# Tuning an antibody against a nuclear transport factor 2 family protein

The target, from Noviherbaspirillum: MYGFELCRQYQDAINKGNLEQIMTLFAENASVSAPLTGRSTARKFHEWLFGTTKETITRLRCVFQSLDNNASLAMQLHYTWILNNGKTLEFDGVMIFEFSADRKTISKLTIIYDTEPIRTHVSQHALAAIR

The starting antibody Fv: VH: EVKLHQSGAELVNPGASVKISCKAPGYTIANNFMEWVKQRPGHGLEWIGEINLKKGITNYNEKFKDKATFTADTSSNTAYMQLSSLTSDDSAVYYCAKKRARYWGQGTTVTVSS VL: DIELTQSPSSMYASLGERVTITCKASQDITIPRNWFQQKPGKSPKTLIYHTTNLGDGVPSRFSGSGSGQDYSLIISSLEFEDMGIYYCLQYHDNSLTFGGGTKLELK

Co-folded model of the target and the binder:
Amino acid sequence: MYGFELCRQYQDAINKGNLEQIMTLFAENASVSAPLTGRSTARKFHEWLFGTTKETITRLRCVFQSLDNNASLAMQLHYTWILNNGKTLEFDGVMIFEFSADRKTISKLTIIYDTEPIRTHVSQHALAAIR
Amino acid sequence: EVKLHQSGAELVNPGASVKISCKAPGYTIANNFMEWVKQRPGHGLEWIGEINLKKGITNYNEKFKDKATFTADTSSNTAYMQLSSLTSDDSAVYYCAKKRARYWGQGTTVTVSS
Amino acid sequence: DIELTQSPSSMYASLGERVTITCKASQDITIPRNWFQQKPGKSPKTLIYHTTNLGDGVPSRFSGSGSGQDYSLIISSLEFEDMGIYYCLQYHDNSLTFGGGTKLELK
């Protein structure tokens, strides 16, 4: 499956919390679009993620491939976020991967999940950091 | 792969205090929390608590809140644990750990003599 | 707080034998469970994280499974270097709890 090994390596790096390993998987100008942060660089997004959570756990549920030219791949994941105050959030989401022309790196990651069960807990943590 | 480096062994008198350091590499693991664990023969492993290396926020196991004090130096990515009012029960190997005890330091032996 | 009960507390096994170590929590917990090994005089080494994932450099003969209260560590074919003490670890309610350990010795 086109790009699948790269997506599995990304999932592993997320589960390890290894920022530098993650950054090896993204193209230099790669972006991440995500519900709570909008569009940002891959580095800024992952710094935010690991600053917001004590631990991020993902479990793969299913993998999808675009029909036309293998231009993108999607992973349906189950998330467990342990927040800095110890609260645990569990939710499902989808990661959509687009790849560099040489197919060796991720050029864009789009993350989609329902923010309703999450946003008050994450927003409260971000506002608490204002103190 | 991830190497946590702890300060060396300590031999101390009862009633004294000791301070143990644990340095983490800043570039490999983005996780901000450092865990502290006590191990004695016959008593297994006990979680002492944790500190956020960037914010200094602490979370103590209630059993140890009057025994241990955590501090951190964010610029050097180093955590410290001070143990106070030492007794023979405090003689143990103390570990630091990251990622919910997935990565471990080499341990620091504290021996309280009389 | 929760309690983790490991079984057995100690055991002898032969080279090549399949070994199973269990870890039971006092209540159902959805957060994944970790396993680590400690050899005499050495610091702990993570074997399994997030219930089923192998740690770095851990041989494929190790595996983990379970959910809720009951988790297992399996060594499919015991090797000489597998002697040591095995611990489970659970995060729950903003704290870490360790199992009591399982000492594994060769016959």

The site spans target helix residues Q11 to E20 and E47 to G51, the strand from K54 to R59, and a neighbouring stretch from T80 to T88. Numbering is sequential along each chain, without an antibody numbering scheme. All structures are models, and every outcome is a prediction drawn from them. Each round mutates the best design so far, called the parent sequence.

## Around target K54 and K16

Problem: Round 1 makes heavy-chain F33P + light-chain D56V. The phenylalanine rests against target K54 and N84, and the aspartate forms a salt bridge with target K16. What, in brief, is the predicted consequence for binding?

Solution: A steep decline, so the parent sequence stays. The variant has no reliably modelled placement on the target. Losing the ring, losing the charge or constraining the backbone with proline could each contribute.

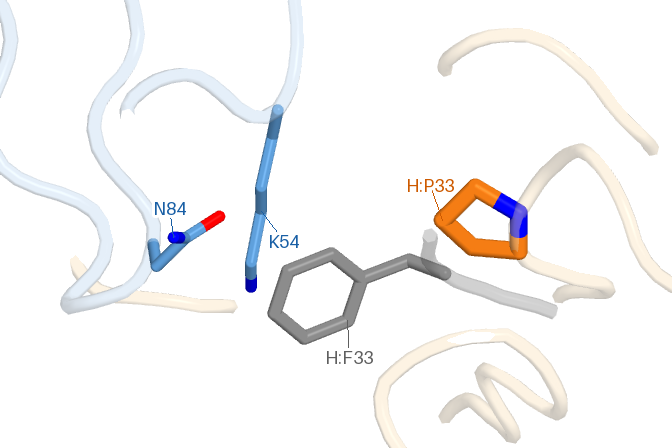
Heavy-chain F33P near target K54 and N84, with the old side chain gray, the new one orange and target residues blue. Throughout, dashed lines are the polar contacts of just the one model drawn; only those that persist from model to model count as bonds in the text.

Problem: Round 2 makes heavy-chain N32S+R102W. N32 grazes target F50 and G51, while R102 hydrogen-bonds to the target N15 backbone and pairs with target E55. How would you characterise the impact on the modelled bound state?

Solution: It is stabilised, and this variant becomes the parent sequence. The serine makes no lasting contact and the tryptophan only brushes target E55. Heavy-chain A30 loses its contacts, while heavy-chain K99 and R100 settle against target K54 and K16, respectively. The benefit may come from this rearrangement, with neither mutation separately credited.

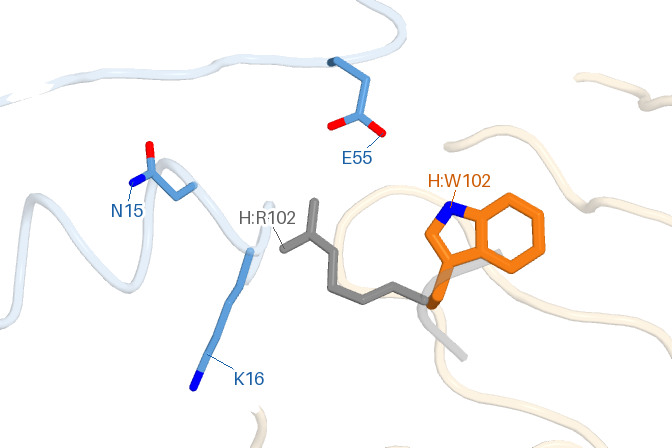
Heavy-chain R102W with target N15, K16 and E55.

Problem: Round 3 makes light-chain I31V+N94R. I31 has no stable contact in this parent sequence, and N94 hydrogen-bonds to target K54 and lies against target G86. How is the variant predicted to bind by comparison?

Solution: More weakly, so it is dropped. The valine skims target R59 and T80. The arginine stays against target G86 but trades the K54 bond for one to the target N85 backbone. A positive side chain probably suits the lysine less than an amide that accepts its hydrogen bond.

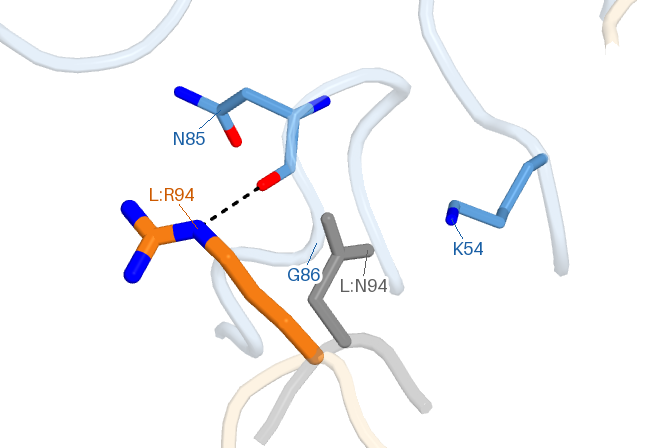
Light-chain N94R with target K54, N85 and G86.

## The face formed by target N15, E55 and I57

Problem: Round 4 makes light-chain P32F+N53F. The proline sits against target I57, and the asparagine only just reaches target N15. How would you describe the expected impact on binding?

Solution: Positive, and both mutations enter the parent sequence. Light-chain F32 covers target E55 and I57, light-chain F53 lies along target Q11, D12 and N15, and heavy-chain K99 gains a salt bridge with target E55. The rings plausibly bury surface that smaller side chains leave open.

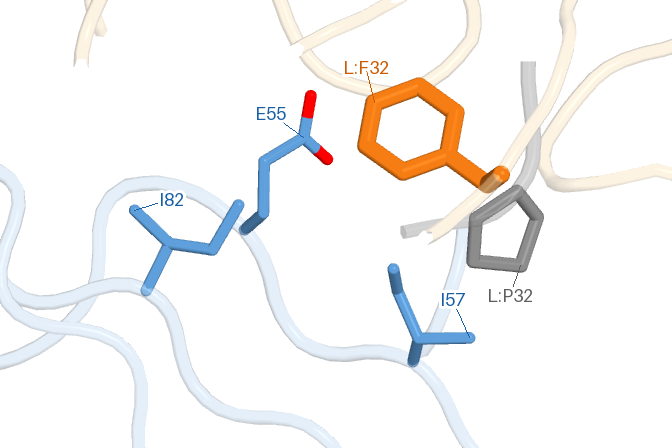
Light-chain P32F with target E55, I57 and I82.

## The heavy-chain loops and their neighbours

Problem: Round 5 makes heavy-chain S32H+W102K. Neither old residue now touches the target consistently. What does this do to predicted affinity?

Solution: It lowers it sharply, and the variant is discarded. The histidine finds no partner, the lysine grazes target K16, and the antibody shifts, pulling heavy-chain K99 off target K54. Positions with little direct contact may still set the shape of their loops.

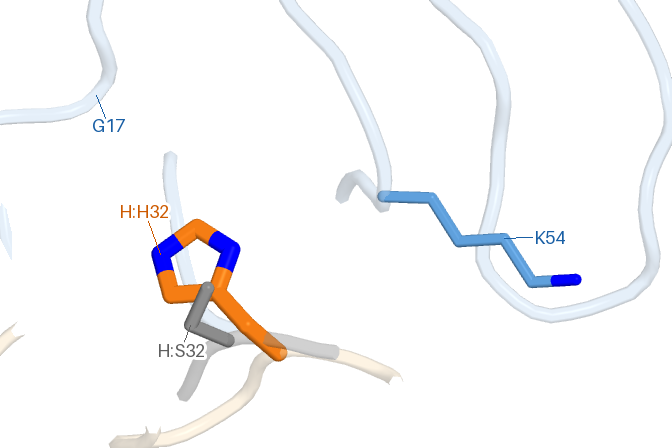
Heavy-chain S32H with target G17 and K54.

Problem: Round 6 makes heavy-chain F33W+W102K. F33 lies against target K54 and N84, while W102 has no persistent contact. What is the predicted consequence for binding?

Solution: Decline. The parent sequence stays. Heavy-chain W33 keeps the packing and adds a hydrogen bond to target N84, but the lysine has no steady partner. The antibody shifts again, which suggests W102K, shared with round 5, as a cause.

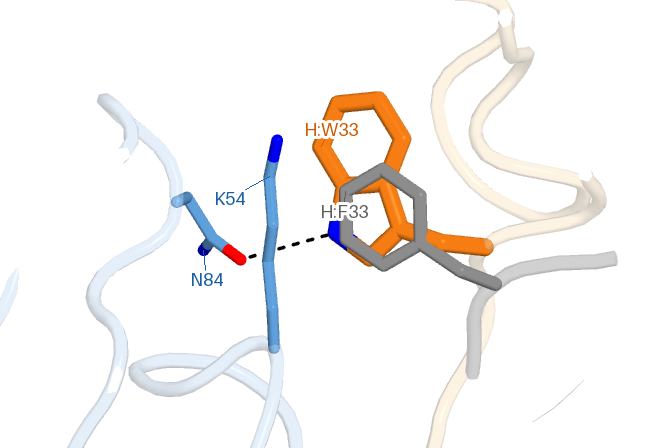
Heavy-chain F33W with target K54 and N84.

Problem: Round 7 makes heavy-chain I57D+K99V. The isoleucine touches target N84, and the lysine packs along target K54 and E55, forming a salt bridge with the latter. What is the impact on the modelled bound state?

Solution: It is destabilised, so neither mutation is kept. The aspartate loses touch with the target. The valine still meets target E55 but cannot pair with its charge, a plausible cost that new light-chain contacts with target R59 do not offset.

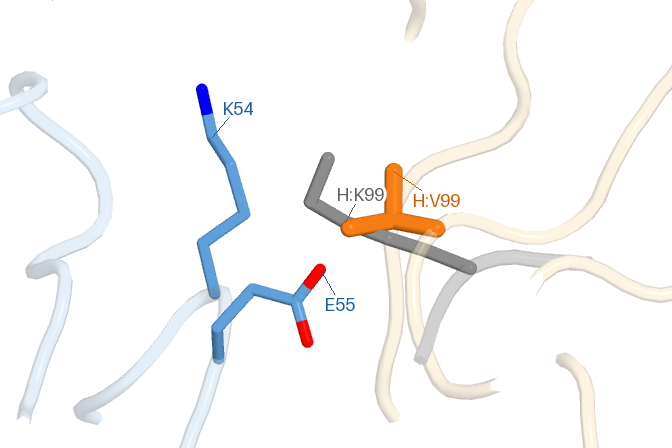
Heavy-chain K99V with target K54 and E55.

Problem: Round 8 makes heavy-chain W102K + light-chain T52D. Neither old side chain has a regular target partner. How is the variant predicted to bind compared with the parent sequence?

Solution: Much more weakly, and it is set aside. The aspartate gains a salt bridge with target R59, but the lysine grazes like-charged target K16 and the antibody shifts. As in both earlier W102K variants, heavy-chain K99 and R100 lose their packing on target K54 and K16, which may outweigh the new bridge.

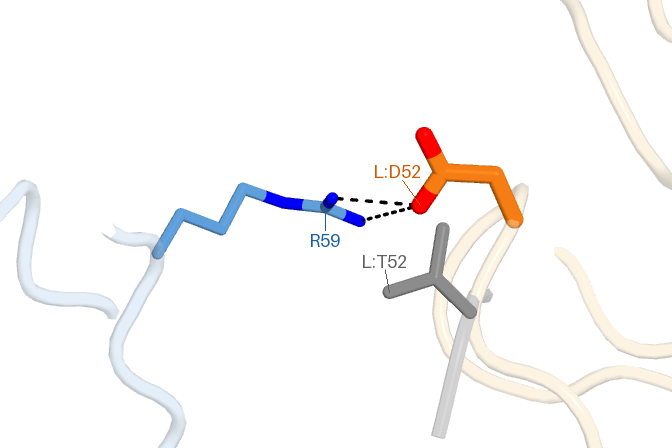
Light-chain T52D with target R59.

Problem: Round 9 makes heavy-chain S32H+K99V. S32 has no settled contact, while K99 lies against target K54 and bridges to target E55. How would you describe the expected impact on binding?

Solution: Strongly negative, so the parent sequence stands. The histidine brushes target G17 and F50. The valine keeps the packing without the salt bridge, and heavy-chain R100 loses its hydrogen bond to target T56. Both the missing charge and extra bulk at heavy-chain position 32 may matter.

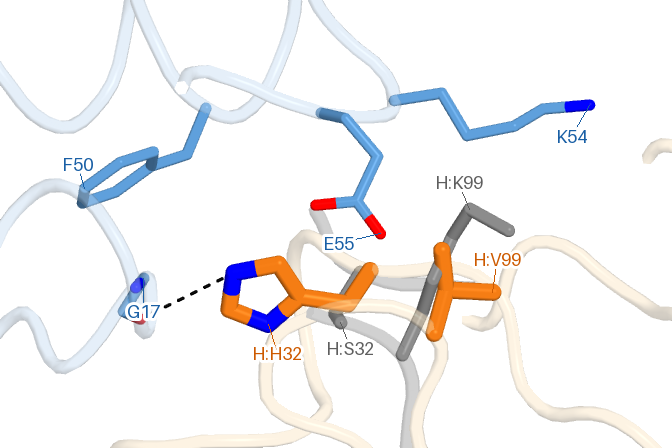
Heavy-chain K99V and S32H with target G17, F50, K54 and E55.

## Light-chain CDR-L2 and other contacts

Problem: Round 10 makes light-chain D56L+N94R. D56 pairs with target K16, and N94 hydrogen-bonds to target K54 and touches target G86. What does this do to predicted affinity?

Solution: It lowers it greatly, and the variant is dropped. The leucine scarcely reaches target K16, and the arginine bonds to the target N85 backbone. Both target lysines lose a polar partner, a likely cost consistent with rounds 1 and 3.

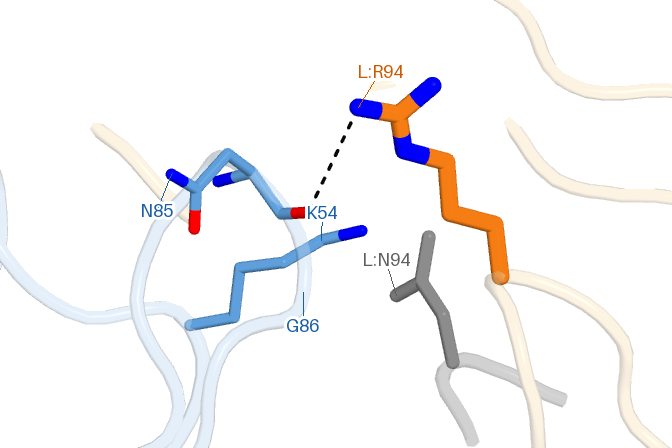
Light-chain N94R with target K54, N85 and G86.

Problem: Round 11 makes heavy-chain Y27N + light-chain H50M. The tyrosine rests on target E20, while the histidine packs against target N15 and I57 and hydrogen-bonds to target E55. What is the predicted consequence for binding?

Solution: Decline. The parent sequence is retained. The asparagine hardly touches target E20. The methionine lies against target E55 and I57 and gains a backbone hydrogen bond with target R59, but its side chain cannot replace the bond to E55. That loss or the missing tyrosine ring could be responsible.

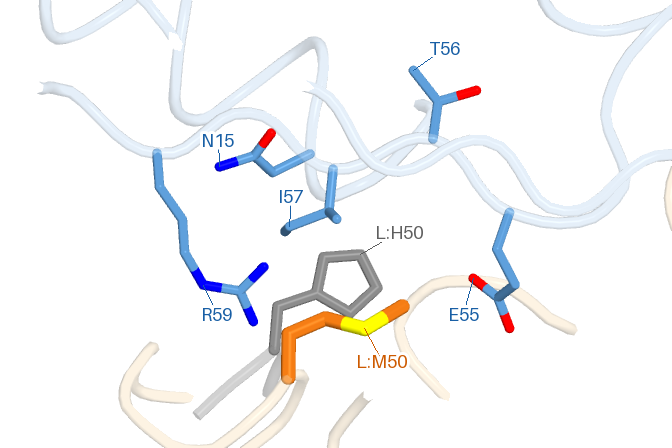
Light-chain H50M with target N15, E55, T56, I57 and R59.

Problem: Round 12 makes heavy-chain I57V + light-chain F53N. The isoleucine touches target N84, and the phenylalanine covers target Q11, D12 and N15. How would you characterise the impact on the modelled bound state?

Solution: It is essentially unaltered, and the parent sequence stays. The valine loses its contact and the asparagine only brushes target N15, so both sets of contacts appear dispensable. Light-chain P32F therefore probably supplies most of the round 4 gain, unless heavy-chain I57V masks a loss here.

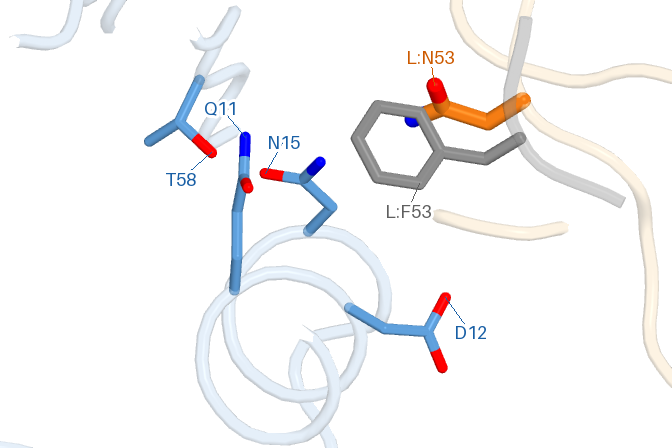
Light-chain F53N with target Q11, D12, N15 and T58.

## Heavy-chain CDR-H3 and CDR-H1

Problem: Round 13 makes heavy-chain A101P+Y103V. The alanine sits against target K16, which the tyrosine touches only lightly. How is the variant predicted to bind compared with the parent sequence?

Solution: Far more weakly, so it is discarded. The proline meets target N18 instead, and the valine has no stable contact. Heavy-chain K99 leaves target K54 and heavy-chain R100 leaves target K16 and T56, suggesting a reshaped loop.

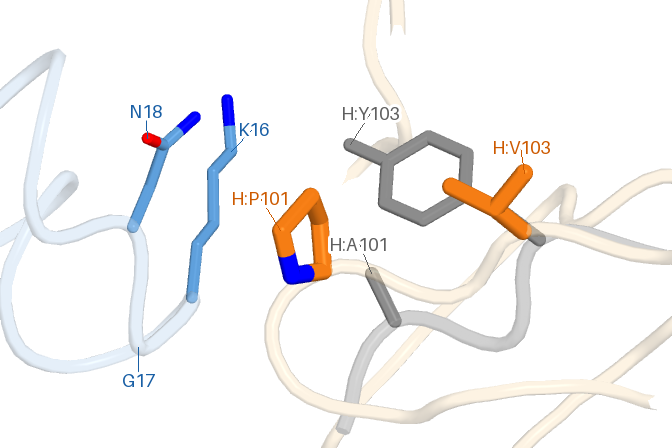
Heavy-chain A101P and Y103V with target K16, G17 and N18, the old binder laid onto the new pose.

Problem: Round 14 makes heavy-chain N31S+A101L. The asparagine packs against target G51 and the alanine against target K16. How would you describe the expected impact on binding?

Solution: Negative, and the parent sequence is kept. The serine merely grazes target K54. The leucine still meets target K16, but heavy-chain R100 loses packing and light-chain Y49 loses its hydrogen bond to target D12. The larger side chain may crowd its neighbours, though the serine could also contribute.

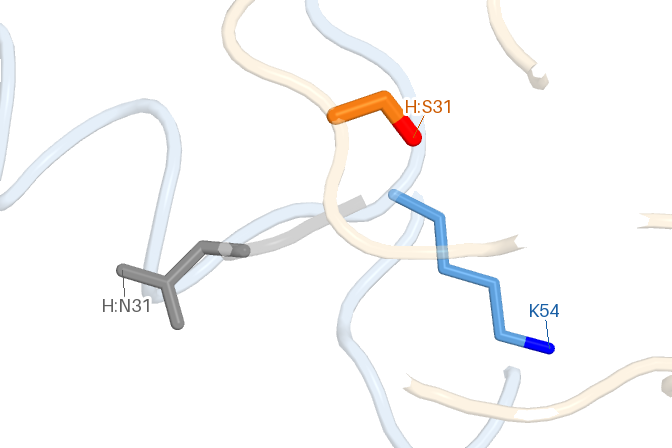
Heavy-chain N31S with target K54, the old binder laid onto the new pose.

## The whole interface

The best design is the round 4 variant, carrying heavy-chain N32S+R102W and light-chain P32F+N53F. Its interface is confidently modelled, and it is predicted to bind far better than the starting antibody.

Its sequence: VH: EVKLHQSGAELVNPGASVKISCKAPGYTIANSFMEWVKQRPGHGLEWIGEINLKKGITNYNEKFKDKATFTADTSSNTAYMQLSSLTSDDSAVYYCAKKRAWYWGQGTTVTVSS VL: DIELTQSPSSMYASLGERVTITCKASQDITIFRNWFQQKPGKSPKTLIYHTTFLGDGVPSRFSGSGSGQDYSLIISSLEFEDMGIYYCLQYHDNSLTFGGGTKLELK

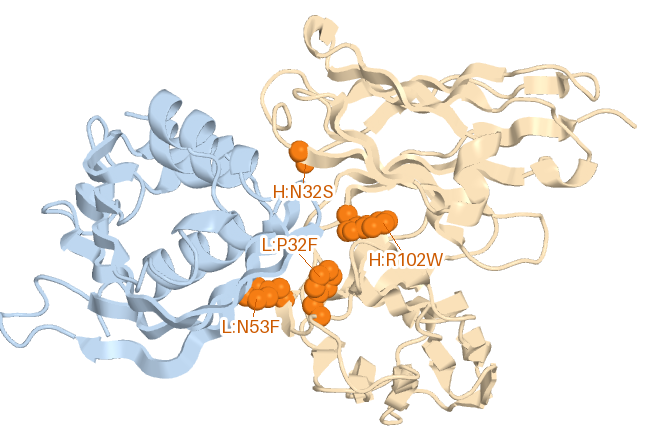
The final complex, with the target pale blue, the binder pale orange and side chains that differ from the start as orange spheres.

Since mutations come in pairs, preferences at single positions remain inferences. The predictions favor polar partners for the target's charges: heavy-chain E50 and light-chain N94 for target K54, heavy-chain K99 and light-chain H50 for target E55, and light-chain D56 for target K16. They also favor aromatic packing, with light-chain F32 over target E55 and I57 and heavy-chain F33 against target K54 and N84.

Heavy-chain R100 reaches target K16, F50, T53, K54 and T56, and appears best served by small residues at heavy-chain positions 32 and 101 and tryptophan at 102. Light-chain position 53 and heavy-chain position 57 seem more forgiving, at least of asparagine and valine, respectively.

The predictions disfavor lysine at heavy-chain 102, histidine at heavy-chain 32, proline at heavy-chain 33 or 101, arginine at light-chain 94, and nonpolar replacements for heavy-chain K99 or light-chain D56. New contacts with target R59 never make up for a disturbed centre in these models.